Editing an antibody Fv against an IPExxxVDY family protein

The target is an IPExxxVDY family protein from a Flavobacteriales bacterium, or possibly one domain of it: MYTLPLKKYKSLQLEADIELDIITIHAQIPPHFMAWCLDDTFSSIFVRQPELFSVSLPKDTESNHVEYYWNDVELSGQMWLIENKGDKGFLYAPKPRPDFWILMKNMEERVELENWIKKIQSISTVQTAYIFPKSKHGKLFWLKALSHL

The starting binder is an antibody Fv: VH: DVQLQESGPSLVKPSQTLSLTCSVTGDTIASRPWSWIRKFPGNRLEYMGYVISEESLYYNPSLKSRISITRDTSKNQYYLDLNSVTTEDTATYYCANLLRGYWGQGTLVTVSA VL: DIVLTQSPATLSVTPGNSVSLSCRASQSVNKLLHWYQQKSHESPRLLIKYASTLESGIPSRFRGRGRGTRFRLSINSVETEDFGMYFCQQLYSENYTFGGGTKLEIK

Predicted starting complex, target first:
Amino acid sequence: MYTLPLKKYKSLQLEADIELDIITIHAQIPPHFMAWCLDDTFSSIFVRQPELFSVSLPKDTESNHVEYYWNDVELSGQMWLIENKGDKGFLYAPKPRPDFWILMKNMEERVELENWIKKIQSISTVQTAYIFPKSKHGKLFWLKALSHL
Amino acid sequence: DVQLQESGPSLVKPSQTLSLTCSVTGDTIASRPWSWIRKFPGNRLEYMGYVISEESLYYNPSLKSRISITRDTSKNQYYLDLNSVTTEDTATYYCANLLRGYWGQGTLVTVSA
Amino acid sequence: DIVLTQSPATLSVTPGNSVSLSCRASQSVNKLLHWYQQKSHESPRLLIKYASTLESGIPSRFRGRGRGTRFRLSINSVETEDFGMYFCQQLYSENYTFGGGTKLEIK
């Protein structure tokens, strides 16, 4: 009797329940400076969350990650900026490993993703950025743990 | 062209509050970090802090409970309040945007009786 | 706090000669280090951002190098308008500290 892998089942459920646009950023800078650069470039208001983003990693360890949040009340949209590396591990371990995640909900009126990628890539302290494909969102087991979701 | 202009008193008495205004033209202060820096006699520069919003700001720990940096986006101004000043707070005060390299002209504030 | 140590404190040079100024950080700041020039009675002027990127409008005789804890500002063929104070500043830690400065003066 074959059971569906838990990760595969959760992937299907996540795509049905959570509609996000996701960007990965490669930049060797501290999180506050990444937030500064994004705010300067896009007129965002990323606010550092007083509690760290806590997730259970596969090795039964709880890892804590820096999280910034922007609630765009005019659009009823939400954005998160999360550091990939935490105190106990990575949200996404496979290489090439991103340094930061931007996650967006209901931001379509403000954000054209291809334009955002080009502007992020133009930030002098940023190596590169990519759209994280929706087909791979199920690999992000931590998406359900986002604050304010 | 972006311009920053400091304004406020040039003389403040010990124990009083030093209050300065930075007026910004040519750019909006919303969503950007805006800093205060001071230069002491003897050319030592000290970073004081920044404001982005009421929820996103930073203060130099050496200034702790004495400092407040606030903003008024409708006037496109941000402010420095430094409480309980002493003669050691005598300095030239600058407003600045460090990412863009914008600096005001600076204003000398003397703290004396 | 990240401490920035600049050396030398004073550098005397004849115009036309080249100089190099040092900034050492107490811990790595990666490339998040700026260089400023400040002349008497003026505000600081950004010369070099992110260790090595020349700011728009700054003469190409200025050059920044370094990463981590050791940084240098070079000025090829010093001109009379180059005399003044030079400061480094780190932007890695939110207490964006400055170095003590190097005074560049005519010999």
């Amino acid at each position: 009797m074959y059971t569906l892998p838990l990760k595969k089942y959760k992937s299907l459920q996540l795509e049905a329940d959570i509609e996000l646009d996701i960007i990965t950023i490669h930049a060797q800078i501290p999180p506050h400076f990444m937030a500064w650069c994004l705010d300067d470039t896009f007129s965002s208001i990323f606010v550092r969350q007083p509690e760290l983003f806590s997730v259970s990693l596969p090795k039964d360890t709880e890892s804590n990650h820096v999280e910034y949040y922007w609630n765009d009340v005019e659009l009823s949209g939400q954005m998160w900026l999360i550091e990939n590396k935490g105190d106990k591990g990575f949200l996404y371990a496979p290489k090439p490993r991103p340094d930061f995640w931007i996650l967006m909900k209901n931001m379509e009126e403000r954000v054209e993703l291809e334009n955002w990628i080009k502007k992020i890539q133009s930030i002098s302290t940023v190596q590169t950025a990519y759209i994280f494909p929706k087909s791979k969102h199920g690999k992000l087991f931590w998406l359900k743990a986002l604050s304010h979701l | 062209d972006v311009q920053l202009q400091e304004s406020g008193p040039s003389l403040v008495k010990p124990s009083q509050t030093l209050s300065l205004t930075c007026s910004v033209t040519g750019d909006t202060i919303a969503s950007r970090p805006w800093s205060w820096i001071r230069k002491f006699p003897g050319n030592r520069l000290e970073y004081m802090g920044y404001v982005i919003s009421e929820e996103s700001l930073y203060y130099n720990p050496s200034l702790k409970s004495r400092i407040s940096i606030t903003r008024d986006t409708s006037k496109n101004q941000y402010y420095l309040d430094l409480n309980s000043v002493t003669t050691e707070d005598t300095a030239t005060y600058y407003c600045a945007n460090l990412l863009r390299g914008y600096w005001g002209q600076g204003t000398l504030v003397t703290v004396s009786a | 706090d990240i401490v920035l140590t600049q050396s030398p404190a004073t550098l005397s040079v004849t115009p036309g000669n080249s100089v190099s100024l040092s900034c050492r950080a107490s811990q790595s700041v990666n490339k998040l280090l700026h260089w400023y020039q400040q002349k008497s009675h003026e505000s600081p002027r950004l010369l070099i951002k992110y260790a090595s990127t020349l700011e728009s409008g700054i003469p190409s005789r200025f050059r920044g190098r370094g990463r981590g804890t050791r940084f240098r500002l070079s000025i090829n063929s010093v001109e009379t308008e180059d005399f003044g104070m030079y400061f480094c500043q780190q932007l890695y830690s939110e207490n964006y500290t400055f170095g003590g400065g190097t005074k560049l003066e005519i010999k």

The site centres on a helical stretch of the target bearing His32, Phe33, Trp36, Asp39 and Asp40. Flanking loops supply Gln28 to Pro30, Ser43 to Arg48, Ser124 and Thr125. Binder residues are marked HC (heavy chain) or LC (light chain), and unmarked residues are the target's. Numbering is sequential along each chain.

Every structure and effect on binding here is a computed estimate, presumably reasonable but never measured. Each variant is built on the best design so far, the incumbent, and compared with it.

Hypothetically, would HC E54S/LC Y92W make binding worse or better? HC Glu54 has no steady target contact, and LC Tyr92 rests on Pro30. Better, the prediction says, and both edits are kept. HC Ser54 makes no steady contact either, while LC Trp92 spreads over Gln28, Ile29 and Pro30 and hydrogen-bonds to His32 through its backbone. LC Asn30 loses its bond to the Gln28 backbone. The larger ring probably covers this loop better, though either edit could contribute.

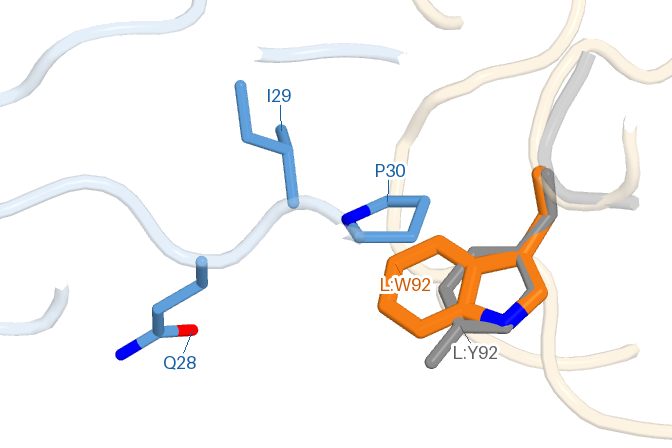
LC Y92W beside Gln28, Ile29 and Pro30, with the old side chain gray, the new one orange and target residues blue. In every panel, a dashed line is a polar contact in that particular model; the text follows the consensus of the predictions, so the two can differ.

Is binding enhanced by LC L32T/S93N? LC Leu32 lies against Ile29, Pro30 and Phe33, and LC Ser93 grazes His32. No, predicted binding is greatly diminished. LC Thr32 reaches only Ile29, LC Asn93 still grazes His32, and HC Leu98 leaves Trp36. A shorter, more polar side chain likely covers the hydrophobic patch poorly.

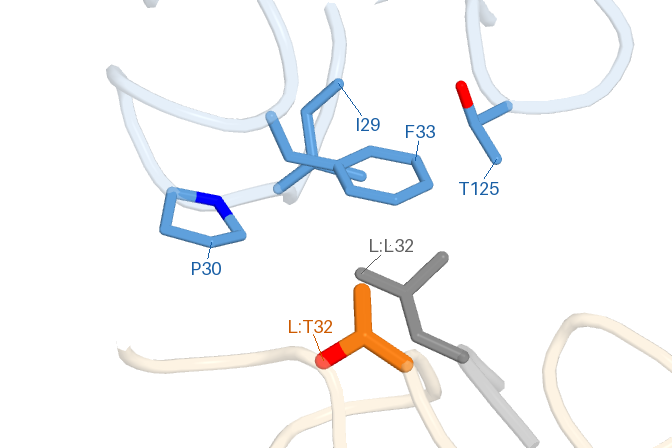
LC L32T with Ile29, Pro30, Phe33 and Thr125.

Can you tell whether HC S31L/LC Y50M/LC Y96D compromises binding? HC Ser31 hydrogen-bonds to the Ser43 backbone, LC Tyr50 meets Phe33, Ser124 and Thr125, and LC Tyr96 bonds to His32 and touches Trp36. Yes, modelled binding is compromised. HC Leu31 touches Ser43 and Ile45 without the hydrogen bond, LC Met50 misses Ser124, and LC Asp96 has no steady contact. Each edit removes a hydroxyl group, and any of them could share the blame.

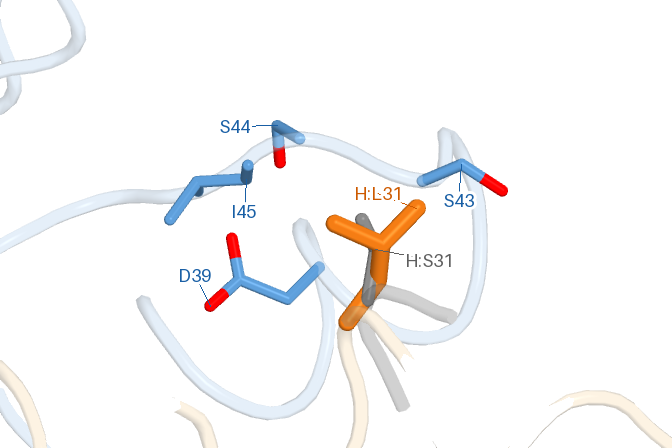
HC S31L with Asp39, Ser43, Ser44 and Ile45.

Could LC L91M/Y96P give a tighter hold? LC Leu91 sits on Phe33, and LC Tyr96 engages His32 and Trp36. Yes, a tighter hold is predicted, and this becomes the incumbent. LC Met91 reaches both Phe33 and Trp36, LC Pro96 makes no steady contact, and HC Arg32 gains a hydrogen bond to the Asp40 backbone. The tyrosine's bond to His32 thus seems dispensable. Methionine's reach may compensate, or proline may favorably constrain the loop.

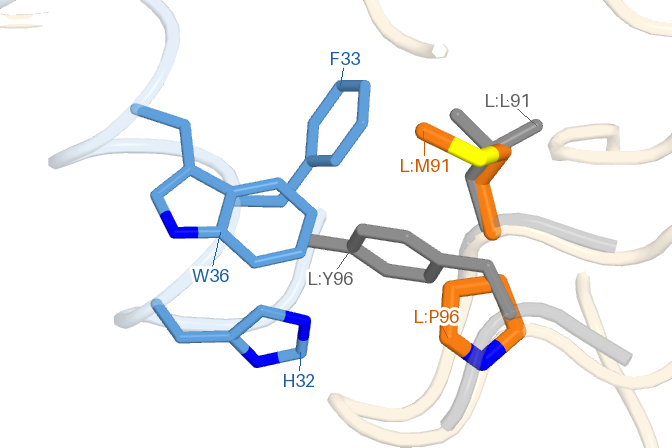
LC L91M/Y96P with His32, Phe33 and Trp36.

Is HC E55D/LC N30R predicted to improve on the incumbent? HC Glu55 leans on Val47, and LC Asn30 brushes Gln28. No, it is roughly equal, and the incumbent stays. HC Asp55 retains Val47, while LC Arg30 lies against Gln28 and hydrogen-bonds to it. That bond may be worth little more than the bonds to water it replaces.

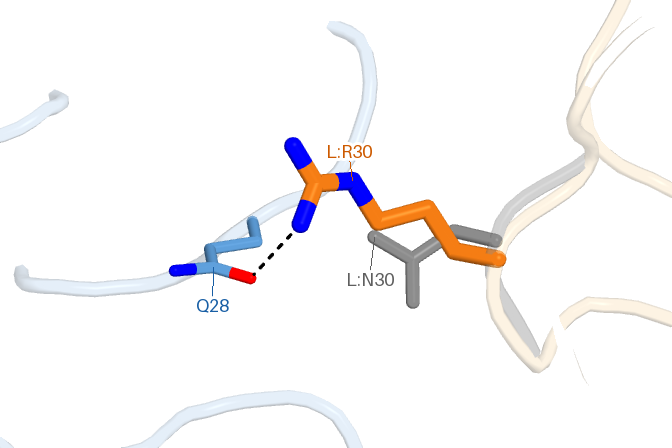
LC N30R with Gln28.

Would LC Y50Q/M91I make this binder worse or better? LC Tyr50 covers Phe33, Ser124 and Thr125, and LC Met91 spans Phe33 and Trp36. Worse, by prediction. LC Gln50 offers only a hydrogen bond to Ser124, LC Ile91 touches only Phe33, and LC Leu32 loses Ile29. One polar bond probably cannot repay the lost packing around Phe33.

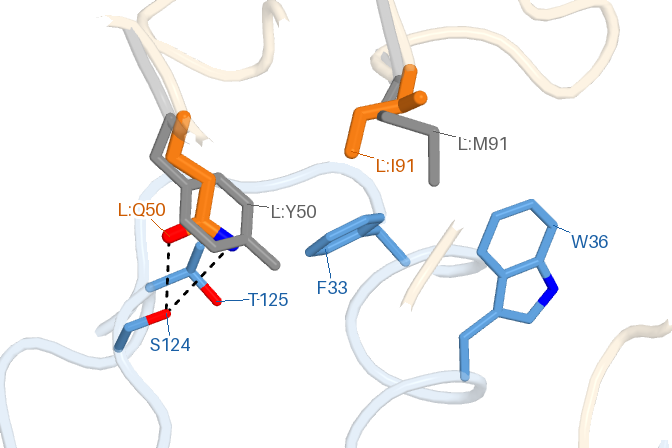
LC Y50Q/M91I with Phe33, Trp36, Ser124 and Thr125.

Does HC S31N/LC W92F/LC S93D enhance binding? HC Ser31 bonds to the Ser43 backbone, LC Trp92 covers Ile29 and Pro30, and LC Ser93 skims His32. No, computed binding is diminished. HC Asn31 keeps the bond and adds Ser44 and Ile45, LC Phe92 loses Ile29, and LC Asp93 skims His32 and Trp36. The smaller ring, or a charge without a firm partner, may outweigh the added contacts.

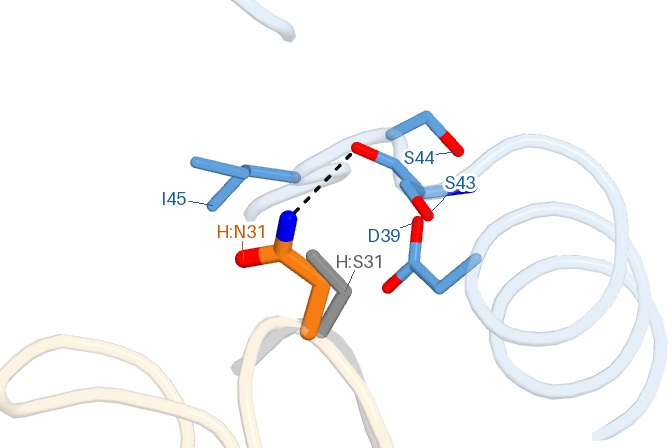
HC S31N with Asp39, Ser43, Ser44 and Ile45.

Does HC R32V/S53G/R100G compromise binding? HC Arg32 and HC Arg100 both form salt bridges with Asp40, while HC Ser53 just reaches Ile45. Yes, predicted binding is severely compromised. HC Val32 still touches Asp40, HC Gly53 stays near Ile45, and HC Gly100 has no steady contact. Stripping Asp40 of its positive partners is the likeliest cause, and the glycines may also loosen their loops.

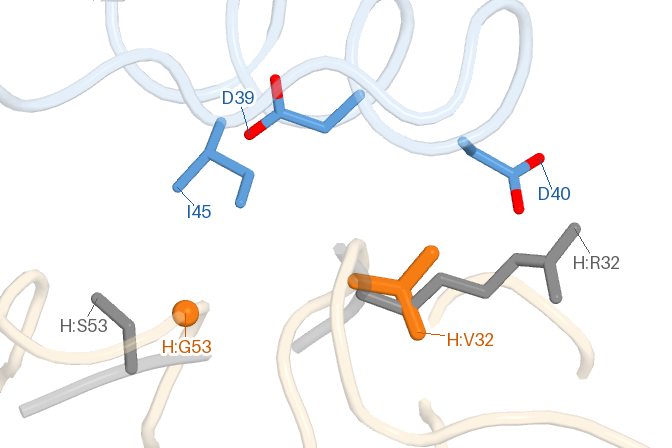
HC R32V/S53G with Asp39, Asp40 and Ile45.

Could HC I52A/LC Y50F tighten the hold? HC Ile52 lightly touches Trp36 and Asp39, and LC Tyr50 meets Phe33, Ser124 and Thr125. No, a looser hold is expected. HC Ala52 has no steady contact, while LC Phe50 keeps all the tyrosine's partners. The missing bulk or hydroxyl may matter, but these small contact changes explain little.

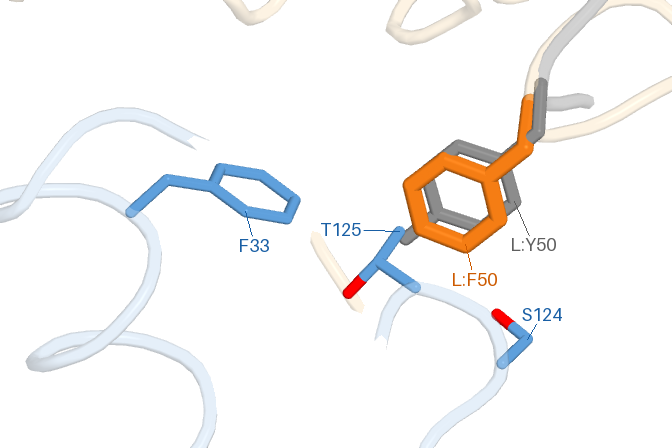
LC Y50F with Phe33, Ser124 and Thr125.

Would you expect HC Y50N/HC G101N/LC M91L to improve on the incumbent? HC Tyr50 rests on Trp36, HC Gly101 has no steady contact, and LC Met91 spans Phe33 and Trp36. Yes, it is a predicted improvement, and all three edits carry forward. HC Asn50 only grazes Trp36, HC Asn101 makes no steady contact, and the restored LC Leu91 touches Phe33 alone. Elsewhere, HC Tyr58 settles on Trp36, HC Ser31 reaches Ile45, and HC Arg100 bonds to the Asp40 backbone. The benefit may therefore be indirect, coming from better seating of neighbouring residues.

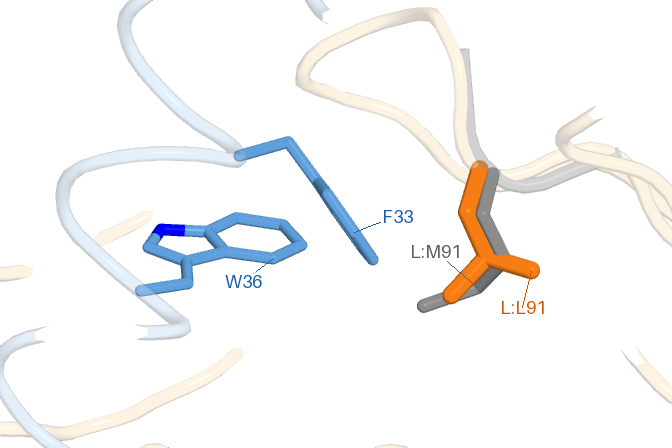
LC M91L with Phe33 and Trp36.

Hypothetically, is binding worse or better with HC S53R/LC L32I/LC E94Q? HC Ser53 touches Ile45, LC Leu32 covers Ile29, Pro30 and Phe33, and LC Glu94 lies on His32. Far worse, as modelled. HC Arg53 keeps Ile45 and LC Gln94 adds a hydrogen bond to Arg48, but LC Ile32 loses Phe33 and merely brushes Gln28 to Pro30. HC Tyr58 also leaves Trp36. Isoleucine is as hydrophobic as leucine but branches near the backbone, like the earlier threonine, which suggests that shape matters here.

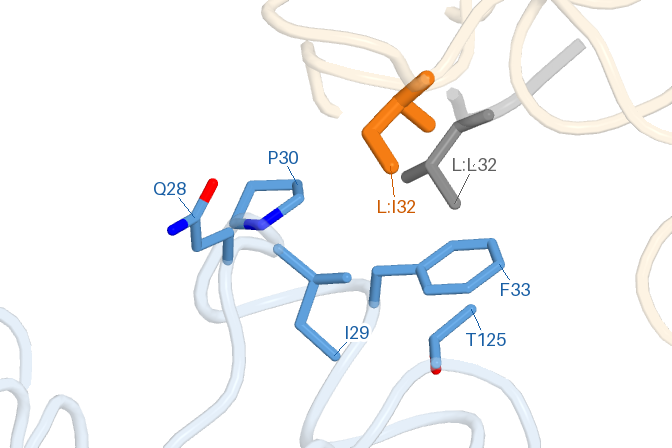
LC L32I with Gln28, Ile29, Pro30, Phe33 and Thr125.

Is binding enhanced by HC S31T/LC S93L? HC Ser31 meets Ser43 and Ile45, and the backbone of LC Ser93 hydrogen-bonds to His32. No, it is predicted to diminish. HC Thr31 keeps both partners, but LC Leu93 loses the bond. Heavy-chain contacts elsewhere with Asp39, Asp40 and Ile45 also lapse, so the added bulk may shift the loops.

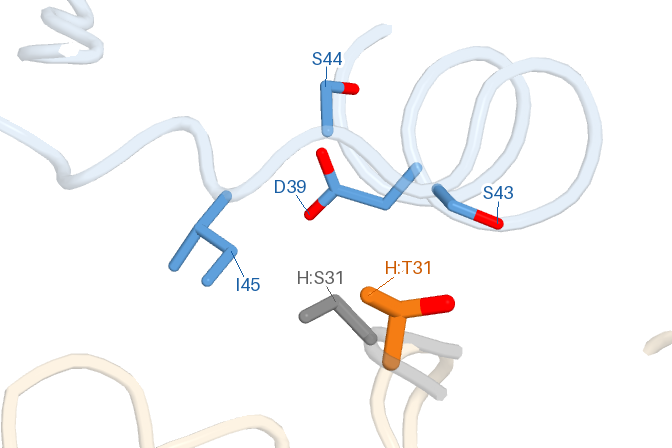
HC S31T with Asp39, Ser43, Ser44 and Ile45.

Can you tell if HC R100H/LC L91V compromises binding? HC Arg100 holds Asp40 by a salt bridge and a bond to its backbone, and LC Leu91 sits on Phe33. Yes, computed binding is compromised. HC His100 hydrogen-bonds to Asp40 without a salt bridge, LC Val91 still touches Phe33, and HC Arg32 loses its bond to the Asp40 backbone. Shorter and mostly neutral, histidine is probably a poorer partner for the carboxylate.

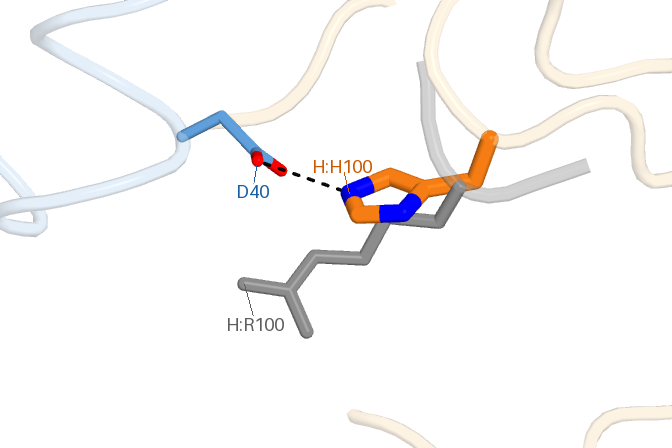
HC R100H with Asp40.

Could HC S53Q/HC L99N/LC Y50H give a tighter hold? HC Ser53 touches Ile45, HC Leu99 nestles among Phe33, Trp36 and Asp40, and LC Tyr50 covers Phe33, Ser124 and Thr125. No, the predicted hold is far looser. The binder cannot be placed reliably, so its new contacts are unknown. Making two of Phe33's neighbours more polar plausibly undermines the hydrophobic centre.

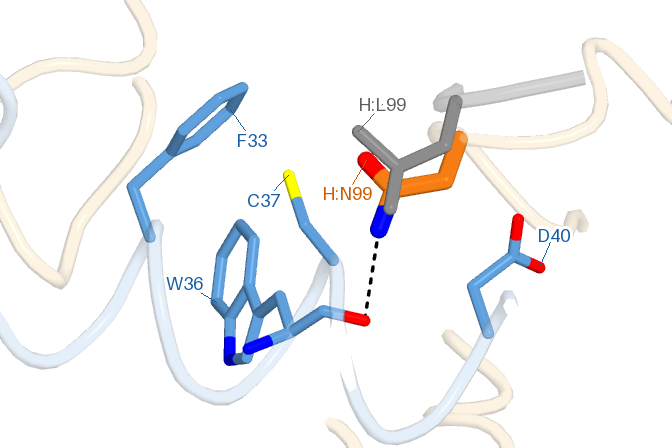
HC L99N with Phe33, Trp36, Cys37 and Asp40.

Is HC N50F/HC L99Y/LC N30Y an improvement on the incumbent? HC Asn50 grazes Trp36, HC Leu99 meets Phe33, Trp36 and Asp40, and LC Asn30 brushes Gln28. No, it is a predicted step backward. HC Phe50 rests on Trp36 and LC Tyr30 bonds to Gln28, but HC Tyr99 trades Trp36 for Cys37, and HC Arg32 loses packing and a hydrogen bond at Asp40. Tyrosine may be too large for leucine's place.

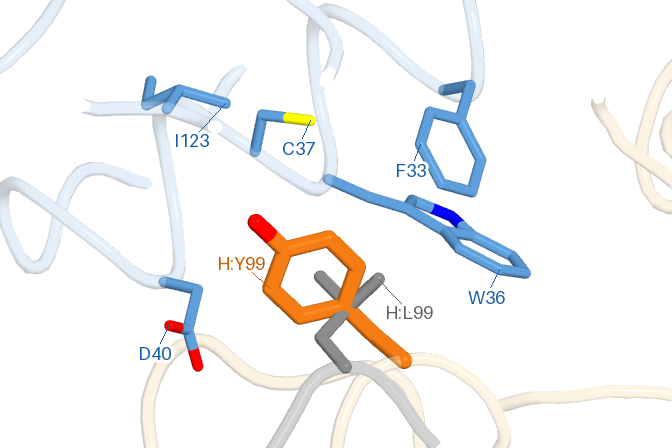
HC L99Y with Phe33, Trp36, Cys37, Asp40 and Ile123.

Would HC N50D/I52L make binding worse or better? HC Asn50 skims Trp36, and HC Ile52 leans on Asp39. Worse, the prediction says. HC Asp50 hydrogen-bonds to Trp36, but HC Leu52 leaves Asp39 and scarcely reaches Ile45, which HC Ser31 and HC Ser53 both lose. Disturbed packing, or an added negative charge facing an acidic helix, could be responsible.

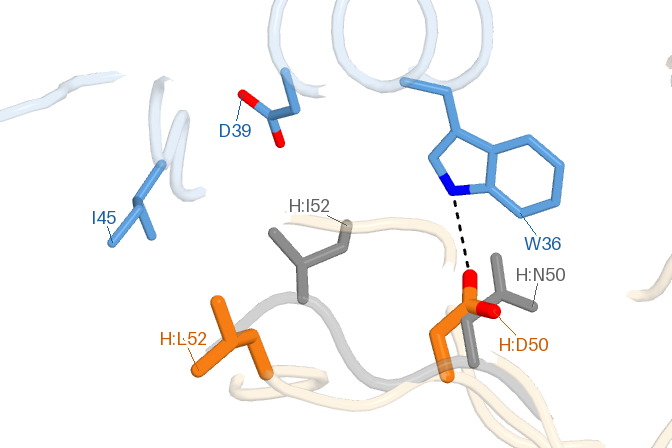
HC N50D/I52L with Trp36, Asp39 and Ile45.

Does HC Y58V/LC E94Y enhance binding? HC Tyr58 lies on Trp36, and LC Glu94 on His32. No, modelled binding is diminished. LC Tyr94 keeps His32 and hydrogen-bonds to Arg48, while HC Val58 hardly reaches Trp36. The lost aromatic packing likely costs more than the new bond returns.

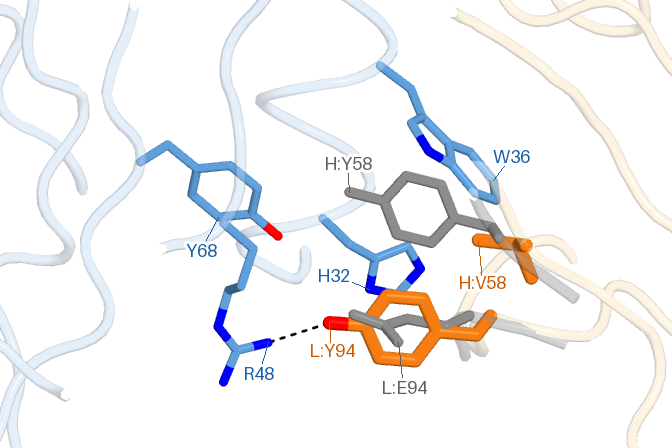
HC Y58V/LC E94Y with His32, Trp36, Arg48 and Tyr68.

The best design overall carries HC Y50N/E54S/G101N and LC Y92W/Y96P, and is predicted to bind far better than the start: VH: DVQLQESGPSLVKPSQTLSLTCSVTGDTIASRPWSWIRKFPGNRLEYMGNVISSESLYYNPSLKSRISITRDTSKNQYYLDLNSVTTEDTATYYCANLLRNYWGQGTLVTVSA VL: DIVLTQSPATLSVTPGNSVSLSCRASQSVNKLLHWYQQKSHESPRLLIKYASTLESGIPSRFRGRGRGTRFRLSINSVETEDFGMYFCQQLWSENPTFGGGTKLEIK

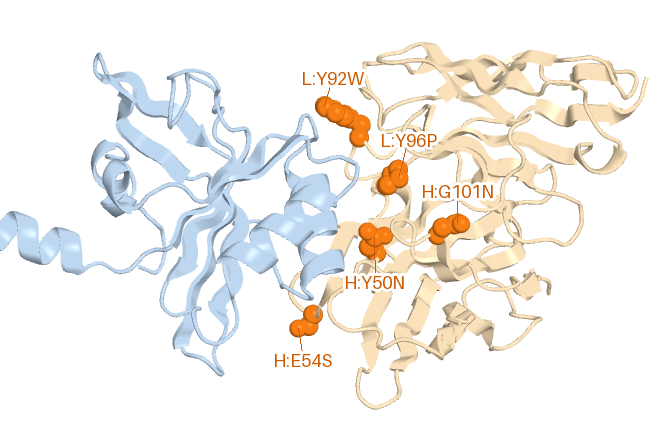
The final complex, with the target pale blue, the binder pale orange and side chains that differ from the start as orange spheres.

What does this target want from a binder? Because the edits came in groups, preferences at single positions are inferences. The predictions favor well-fitted hydrophobic cover for Phe33 and Trp36: leucine at HC 99 and LC 32, tyrosine at LC 50 and HC 58, and leucine or methionine at LC 91. They also favor a broad tryptophan ring at LC 92 over Ile29 and Pro30, and arginines at HC 32 and HC 100 facing Asp40. Around these, small serines suit HC 31 and LC 93, isoleucine suits HC 52, and HC 50 and LC 96 can do without a ring.

The predictions argue against side chains that branch near the backbone at LC 32 or LC 91, polar or oversized replacements at HC 99, and removing positive charge near Asp40. New hydrogen bonds to Gln28 or Arg48 are not expected to make up for disturbed packing at the centre.